Mutational analysis of a helical minibinder against NIPBL

The site on NIPBL, a cohesin-loading protein, posed a problem of mixed chemistry. Its strands and loops presented flexible arginine and lysine side chains beside aromatic rings and exposed backbone, so a binder had to accommodate positive charge while covering nonpolar surface. Every statement about binding here rests on computed structures and outcomes, not on measurements.

Target sequence: MNESVDVMDVIAICCPKYKDRPQIERVVQKTSNGFSVQWMAGSYSGSWTEAKRRDGRKLVPWVDTIKESDIIYKKIALTSANKLTNKVVQTLRSLYAAKDGTSS

Starting binder sequence (74 residues): SLTPPERNEALLEIIEELMRRYQRVMELLGEGDGVIPEERLEAAAGSLHAQILFFLEQVDEALAEDEAEEAANQ

Modelled complex:
Amino acid sequence: MNESVDVMDVIAICCPKYKDRPQIERVVQKTSNGFSVQWMAGSYSGSWTEAKRRDGRKLVPWVDTIKESDIIYKKIALTSANKLTNKVVQTLRSLYAAKDGTSS
Amino acid sequence: SLTPPERNEALLEIIEELMRRYQRVMELLGEGDGVIPEERLEAAAGSLHAQILFFLEQVDEALAEDEAEEAANQ
């Protein structure tokens, strides 16, 4: 197990709140117990948009905290159109399906 | 009519509300309680995402204009 998660990496997580849907996040910061990540709006076939929230008169990243154990796929390369590649889509569909069928 | 600062604040509020509604639609899809058809929720998520993209473009232009104007006044 020598995969690392670095700041600015794009990852996929598994959260019971969203079940089978892809949950794509950008790593903002490493923390002592996990990561601070910016969630993204999107779909398997569409573009992905980083979430923002208001801070006074400007927008800042909409950040949540996750544990490393929540991560199911690391180092996703988005296309120049901010989309998932077909290879990544196939992998993610398989990973989320395996979690649903064999999750413990 | 709104002044430029009031319009910028309204745009920020719209974007935050759209993001919040998007998260809520995704939560409803995940719960799968059947109250709202999944197809309708997916359409709502797509519509919200499109609106987010539209308003993000608008506010990016507005904030860039404000930053340039403040720099010129410094």
């Amino acid at each position: 197990m020598n995969e690392s998660v670095d700041v600015m990496d794009v990852i996929a997580i598994c959260c019971p709140k969203y079940k089978d849907r892809p949950q794509i996040e950008r790593v903002v910061q490493k923390t002592s117990n996990g990561f601070s990540v910016q969630w993204m709006a999107g779909s398997y076939s569409g573009s992905w948009t980083e979430a923002k929230r208001r801070d006074g008169r400007k927008l800042v990243p909409w950040v949540d905290t996750i544990k490393e154990s929540d991560i199911i796929y690391k180092k996703i390369a988005l296309t120049s159109a901010n989309k998932l590649t077909n290879k990544v889509v196939q992998t993610l569909r398989s990973l989320y399906a395996a979690k649903d069928g064999t999750s413990s | 009519s709104l002044t430029p600062p009031e319009r910028n604040e309204a745009l920020l509020e719209i974007i935050e509300e759209l993001m919040r509604r998007y998260q809520r639609v995704m939560e409803l899809l995940g719960e799968g309680d059947g109250v709202i058809p999944e197809e309708r929720l997916e359409a709502a998520a797509g519509s919200l995402h499109a609106q987010i993209l539209f308003f993000l473009e608008q506010v990016d232009e507005a904030l860039a204009e404000d930053e340039a104007e403040e720099a010129a006044n410094q």

Each variant was made from, and compared with, the baseline, meaning the best design up to that point. All mutations were in the binder, and NIPBL residues are marked as the target's.

(1) L12R+E27F+E42I+H49L altered both binder helices. L12 had rested against target R54, R57 and L59, E27 and E42 had formed salt bridges with target K17 and R21, respectively, and H49 had hydrogen-bonded to target T49 and the A41 backbone. The mutations were predicted to weaken binding greatly, and no reliable pose emerged. Removing acidic partners while placing an arginine among target arginines probably opposed the site's charge, although no single mutation could be blamed.

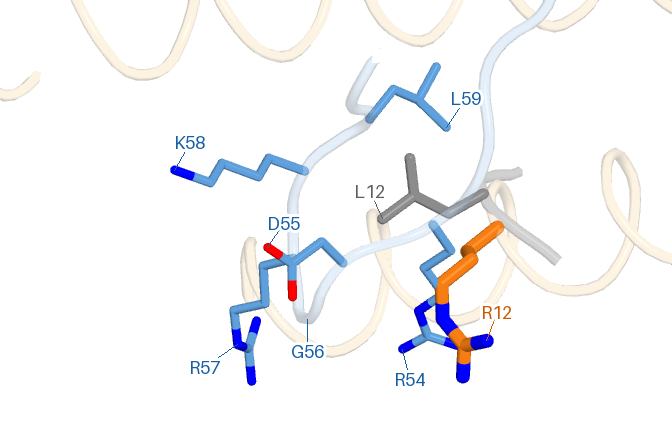
L12R overlaid on the baseline pose, with the old side chain gray, the new one orange and target residues, including R54, R57 and L59, blue. Dashes in these pictures mark polar contacts in a single prediction; the discussion ignores those that don't recur across predictions.

(2) L12E+E38Q made the leucine beside target R54, R57 and L59 acidic and neutralized a helix 2 glutamate paired with target R21. The variant behaved as a severely compromised binder in the prediction, and its placement was uncertain. Position 12 may have needed to cover target L59 and the arginines' hydrocarbon stems more than to match their charge, but E38Q could also have contributed.

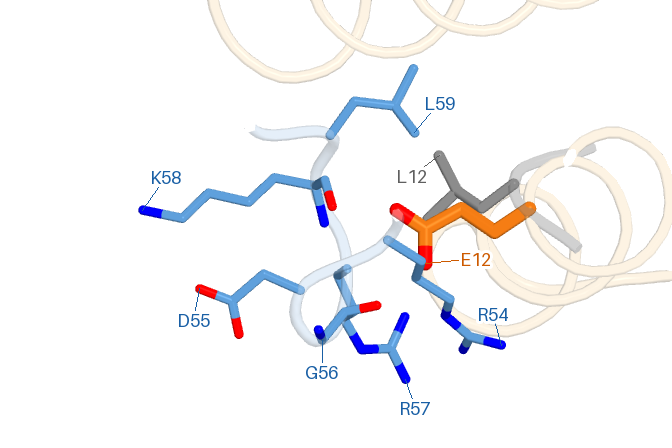
L12E overlaid on the baseline pose, with target R54, R57 and L59.

(3) E13D+Q23F shortened a helix 1 glutamate paired with target R54 and replaced the glutamine lying against target W39 with an aromatic residue. Predicted binding versus the baseline was weaker. D13 kept the salt bridge, F23 touched target W39 and A51, and E27 and H49 gained contacts with target Y18 and G42, respectively. However, M19 lost target W39 and K52, and Y22 also lost that tryptophan, suggesting that the new ring may have displaced its neighbours.

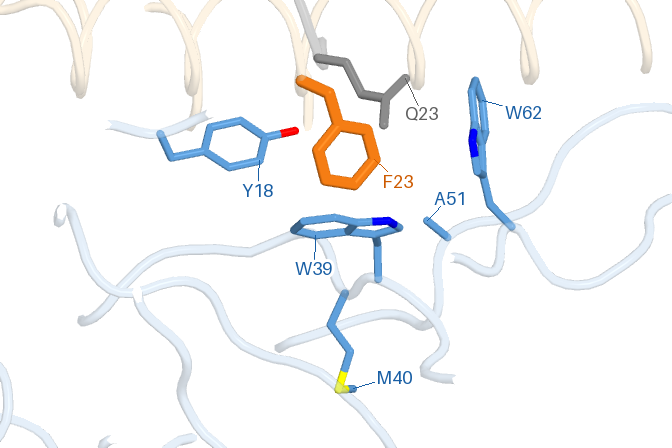
Q23F with target Y18, W39, A51 and W62.

(4) M19Q+L29R put polar side chains at two nonpolar positions of helix 1. M19 had nestled among target W39, A51, K52 and W62, and L29 had leaned on target R21. The pair sharply weakened computed binding, leaving no dependable model of the complex. An amide may have been costly to bury beside the tryptophans, and R29 may have repelled the target arginine.

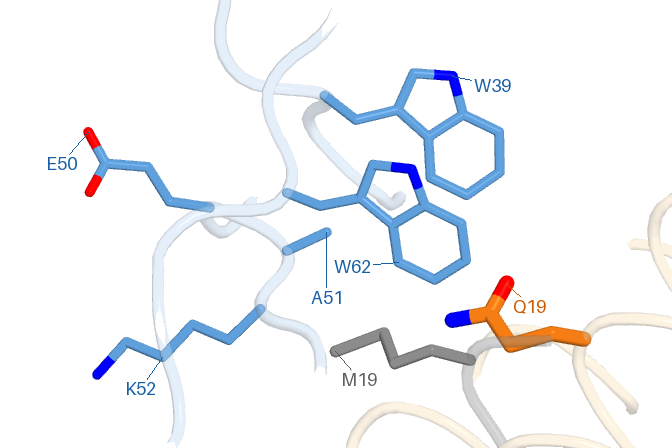
M19Q with target W39, A51, K52 and W62.

(5) I15F exchanged a branched helix 1 side chain, which touched target L59, for a larger, flat ring. The variant was modelled as a much poorer binder and could not be placed with confidence. The ring was apparently not accommodated in this sequence background, but there were no contacts to show why.

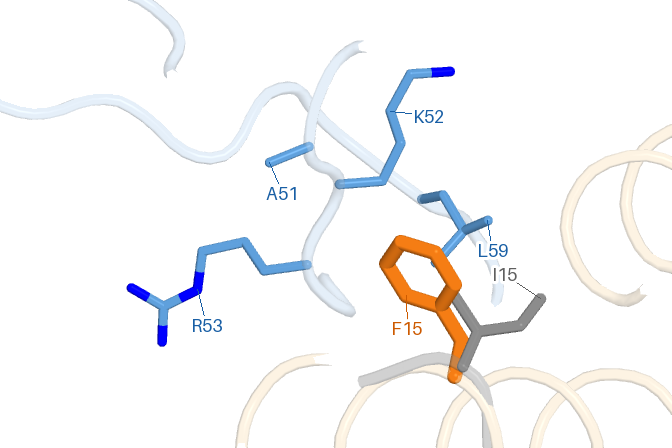
I15F overlaid on the baseline pose, with target A51, K52, R53 and L59.

(6) M19H+Q23R+E27P+E38A replaced two residues lying against target W39, together with the glutamates paired with target K17 and R21. Against the baseline, expected binding was far weaker, with no settled pose. The loss of negative charge probably suited this basic site poorly, and proline, which lacks a backbone amide hydrogen, may have disrupted helix 1.

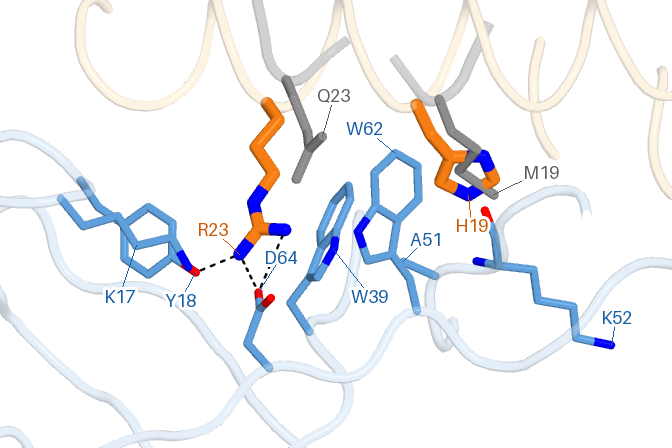
M19H+Q23R with target Y18, W39, K52 and W62.

(7) I15F+Q23M+M26Q+V35E changed helix 1 and the following loop. I15 had touched target L59, Q23 target W39, and M26 target Y18 and R21, whereas V35 had no steady partner. The combination was predicted to weaken binding severely, and the binder's position was unresolved. I15F alone had done likewise on this baseline, so the other mutations could not be judged.

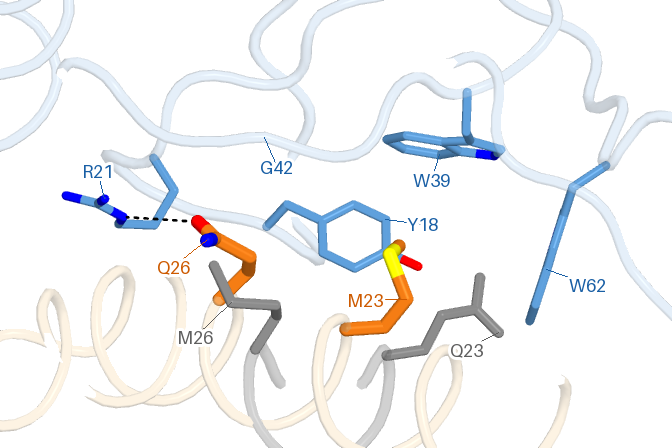
Q23M+M26Q with target Y18, R21 and W39.

(8) I15F+Q23D combined the phenylalanine next to target L59 with an aspartate in place of the glutamine on target W39. In the calculation, the variant behaved as a heavily compromised binder without a credible pose. The short, charged aspartate did not compensate for I15F, and its own effect remained unknown.

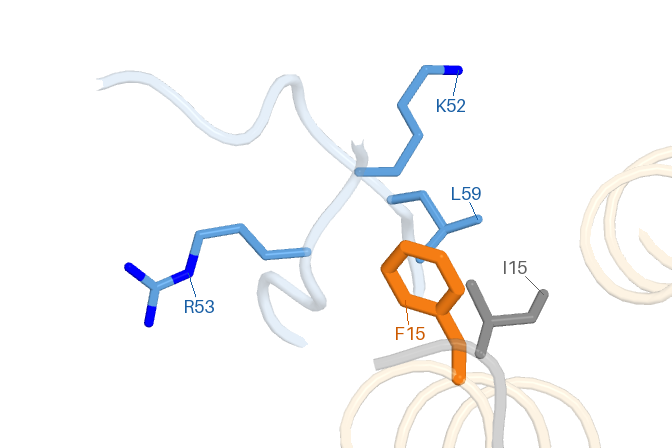
I15F overlaid on the baseline pose, with target K52, R53 and L59.

(9) E9Y+E13D+Y22T+E27M spanned helix 1. E9 and E13 had paired with target R54 and E27 with target K17, while Y22 had touched target W39 and A41 and hydrogen-bonded to the target G42 backbone. Modelled binding relative to the baseline was far weaker, and no trustworthy arrangement was found. Lost charge pairs were a plausible cause, as was the inability of threonine to match the reach of tyrosine.

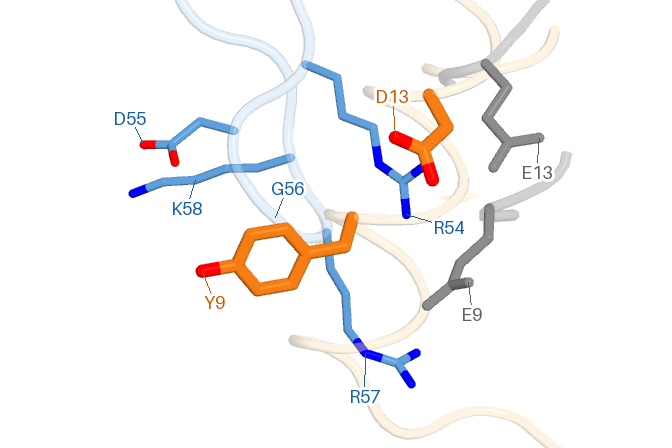
E9Y+E13D overlaid on the baseline pose, with target R54, R57 and K58.

(10) L12F+E13F+E16V+L56Q centred on target R54, which L12 had covered, E13 had paired with and E16 had held by a hydrogen bond to its backbone. L56, in helix 2, had only grazed target T49, K52 and L59. The mutations greatly weakened predicted binding and left the pose undefined. Neither phenylalanine nor valine could supply the polar bonds of the glutamates, which probably contributed.

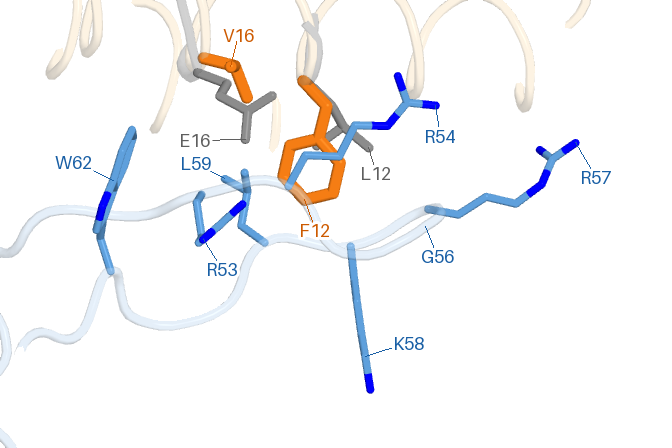
L12F+E16V overlaid on the baseline pose, with target R54, R57, L59 and W62.

(11) M19T+Q23H shortened the methionine among target W39, A51, K52 and W62 and replaced the glutamine that also touched target W39. The variant was computed to be a far poorer binder, with no reliable placement. Reduced coverage of the tryptophans may have been costly in this background, though the two mutations were not separated.

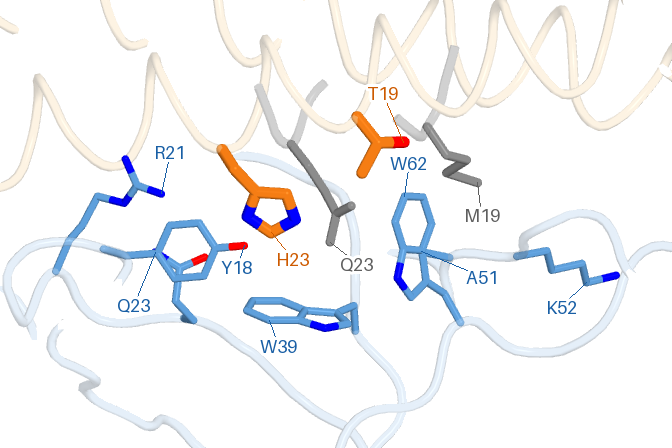
M19T+Q23H with target W39, A51, K52 and W62.

(12) P5Y replaced a proline near the start of helix 1 that had made no steady target contact. Predicted binding versus the baseline was stronger. Y5 lay against target R57, probably extending the interface because an aromatic face suits the flat, cationic end of arginine. P5Y was carried forward as the new baseline.

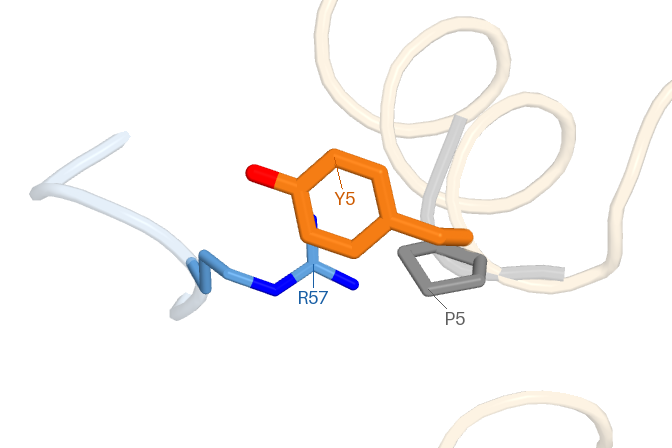
P5Y with target R57.

(13) E13Q+M19T neutralized a glutamate paired with target R54 and shortened the methionine beside target W39, A51, K52 and W62. The pair was expected to weaken binding greatly, and no convincing pose was obtained. Giving up a salt bridge and nonpolar coverage together may have been more than this interface could tolerate.

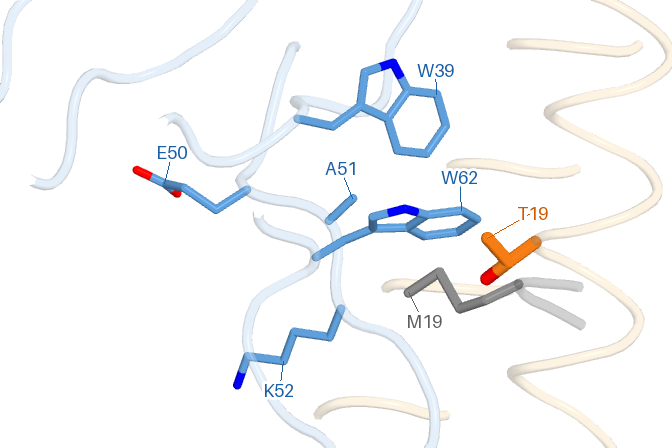
M19T with target W39, A51, K52 and W62.

(14) I15F+D66V enlarged the isoleucine touching target L59 and removed a helix 2 acid that had no steady partner. The variant behaved as a greatly improved binder in the prediction. F15 lay against target K52 as well as L59, while V66 only brushed target R57. N8 gained a hydrogen bond to the target R57 backbone, the G30 backbone gained one to target Y96, and E16 exchanged its bond to the target R54 backbone for a salt bridge with that residue. Y5 and E9 lost their packing and salt bridge, respectively, with target R57. Given variant 5, the ring's broader contact was not a sufficient explanation; its value may have depended on V66, Y5 or both, or D66V may have supplied the gain. Both mutations joined P5Y in the baseline.

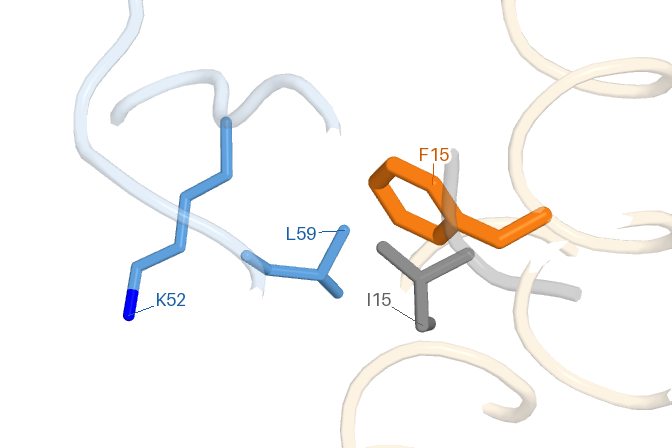
I15F with target K52 and L59.

(15) E9Y substituted an aromatic ring for a helix 1 glutamate paired with target R54. Against the baseline, computed binding was far weaker. Y9 still touched target R54, but the binder shifted, losing the hydrogen bond from N8 to target R57, the salt bridge from E16 to target R54 and the contact between E27 and target Y18. This single mutation suggested that the charge pair at position 9 held the helix in place in a way that aromatic contact could not.

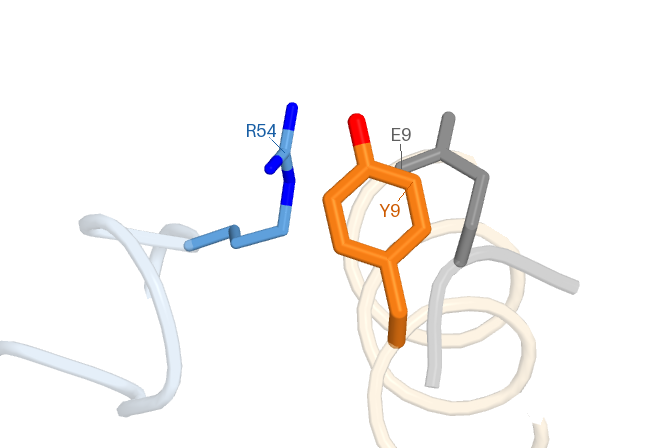
E9Y with target R54.

(16) Y5P+M19T+L29V+L56A restored the original proline and shortened three other side chains. In the baseline, Y5 had only skimmed target R57, M19 had touched target W62, and L56 had touched target K52. L29 had rested on target R21, with its backbone hydrogen-bonded to target Y96. The mutations were predicted to improve binding, and all were retained. In a shifted pose, T19 still met target W62, V29 lay against target Y44, A56 grazed target L59 and P5 had no steady partner. Y22 and E27 gained contacts with target G42 and K19, respectively, and E42 gained a hydrogen bond to target S43. N8 lost its bond to target R57, and M26 and E27 left target Y18. Smaller side chains may have let the binder settle against the target loop around S43, which could explain why M19T was tolerated here, unlike in variants 11 and 13. No mutation could be credited individually.

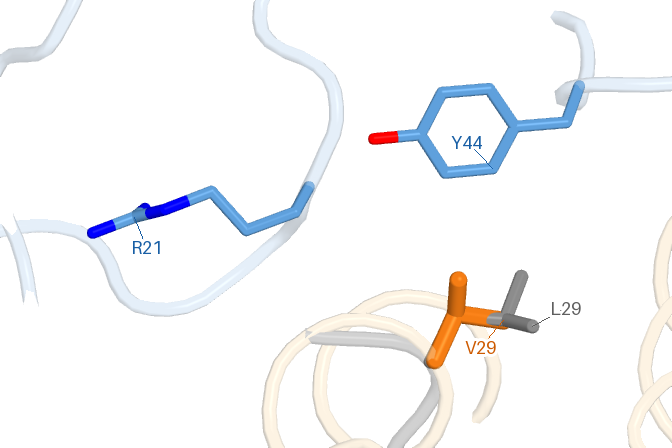
L29V with target R21 and Y44, the previous binder overlaid on the new pose.

Variant 16 was the best design overall. It differed from the start by I15F+M19T+L29V+L56A+D66V, and its predicted binding was far stronger, with a confidently modelled interface.

Final binder sequence: SLTPPERNEALLEIFEELTRRYQRVMELVGEGDGVIPEERLEAAAGSLHAQILFFAEQVDEALAEVEAEEAANQ

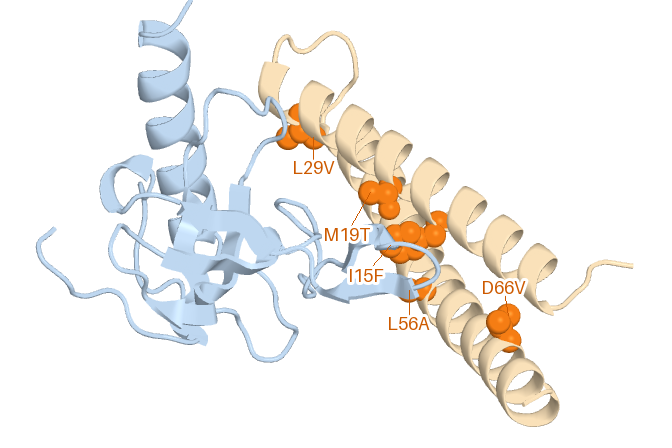
The final complex, with the target pale blue, the binder pale orange and side chains that differ from the start as orange spheres.

Taken together, the predictions favored acidic side chains facing the target's arginines. E9 and E16 paired with target R54, E38 with target R93 and E70 with target R57, although only E9 was tested alone. Nonpolar side chains complemented these pairs, with L12, F15, V59 and L63 covering target L59 and the basic residues around it.

Along the target loop from A41 to S45, the favored design offered hydrogen-bonding side chains. Y22, E42 and H49 all engaged its backbone, and H49 also bonded to target T49, which L53 covered. M26 and E27 lay along the target loop around D20. Small side chains at binder positions 19, 29 and 56 were favored as a group in the shifted pose, and phenylalanine at position 15 was favored only in designs that also carried V66, so neither preference stood as a general rule.

The predictions argued most directly against exchanging the acid at position 9 for an aromatic ring. With less certainty, because the mutations came in combinations, they also disfavored charge or extra bulk at position 12, replacement of Q23, proline late in helix 1, removal of several interface acids at once, and loss of the hydrogen-bonding side chains of Y22 and H49.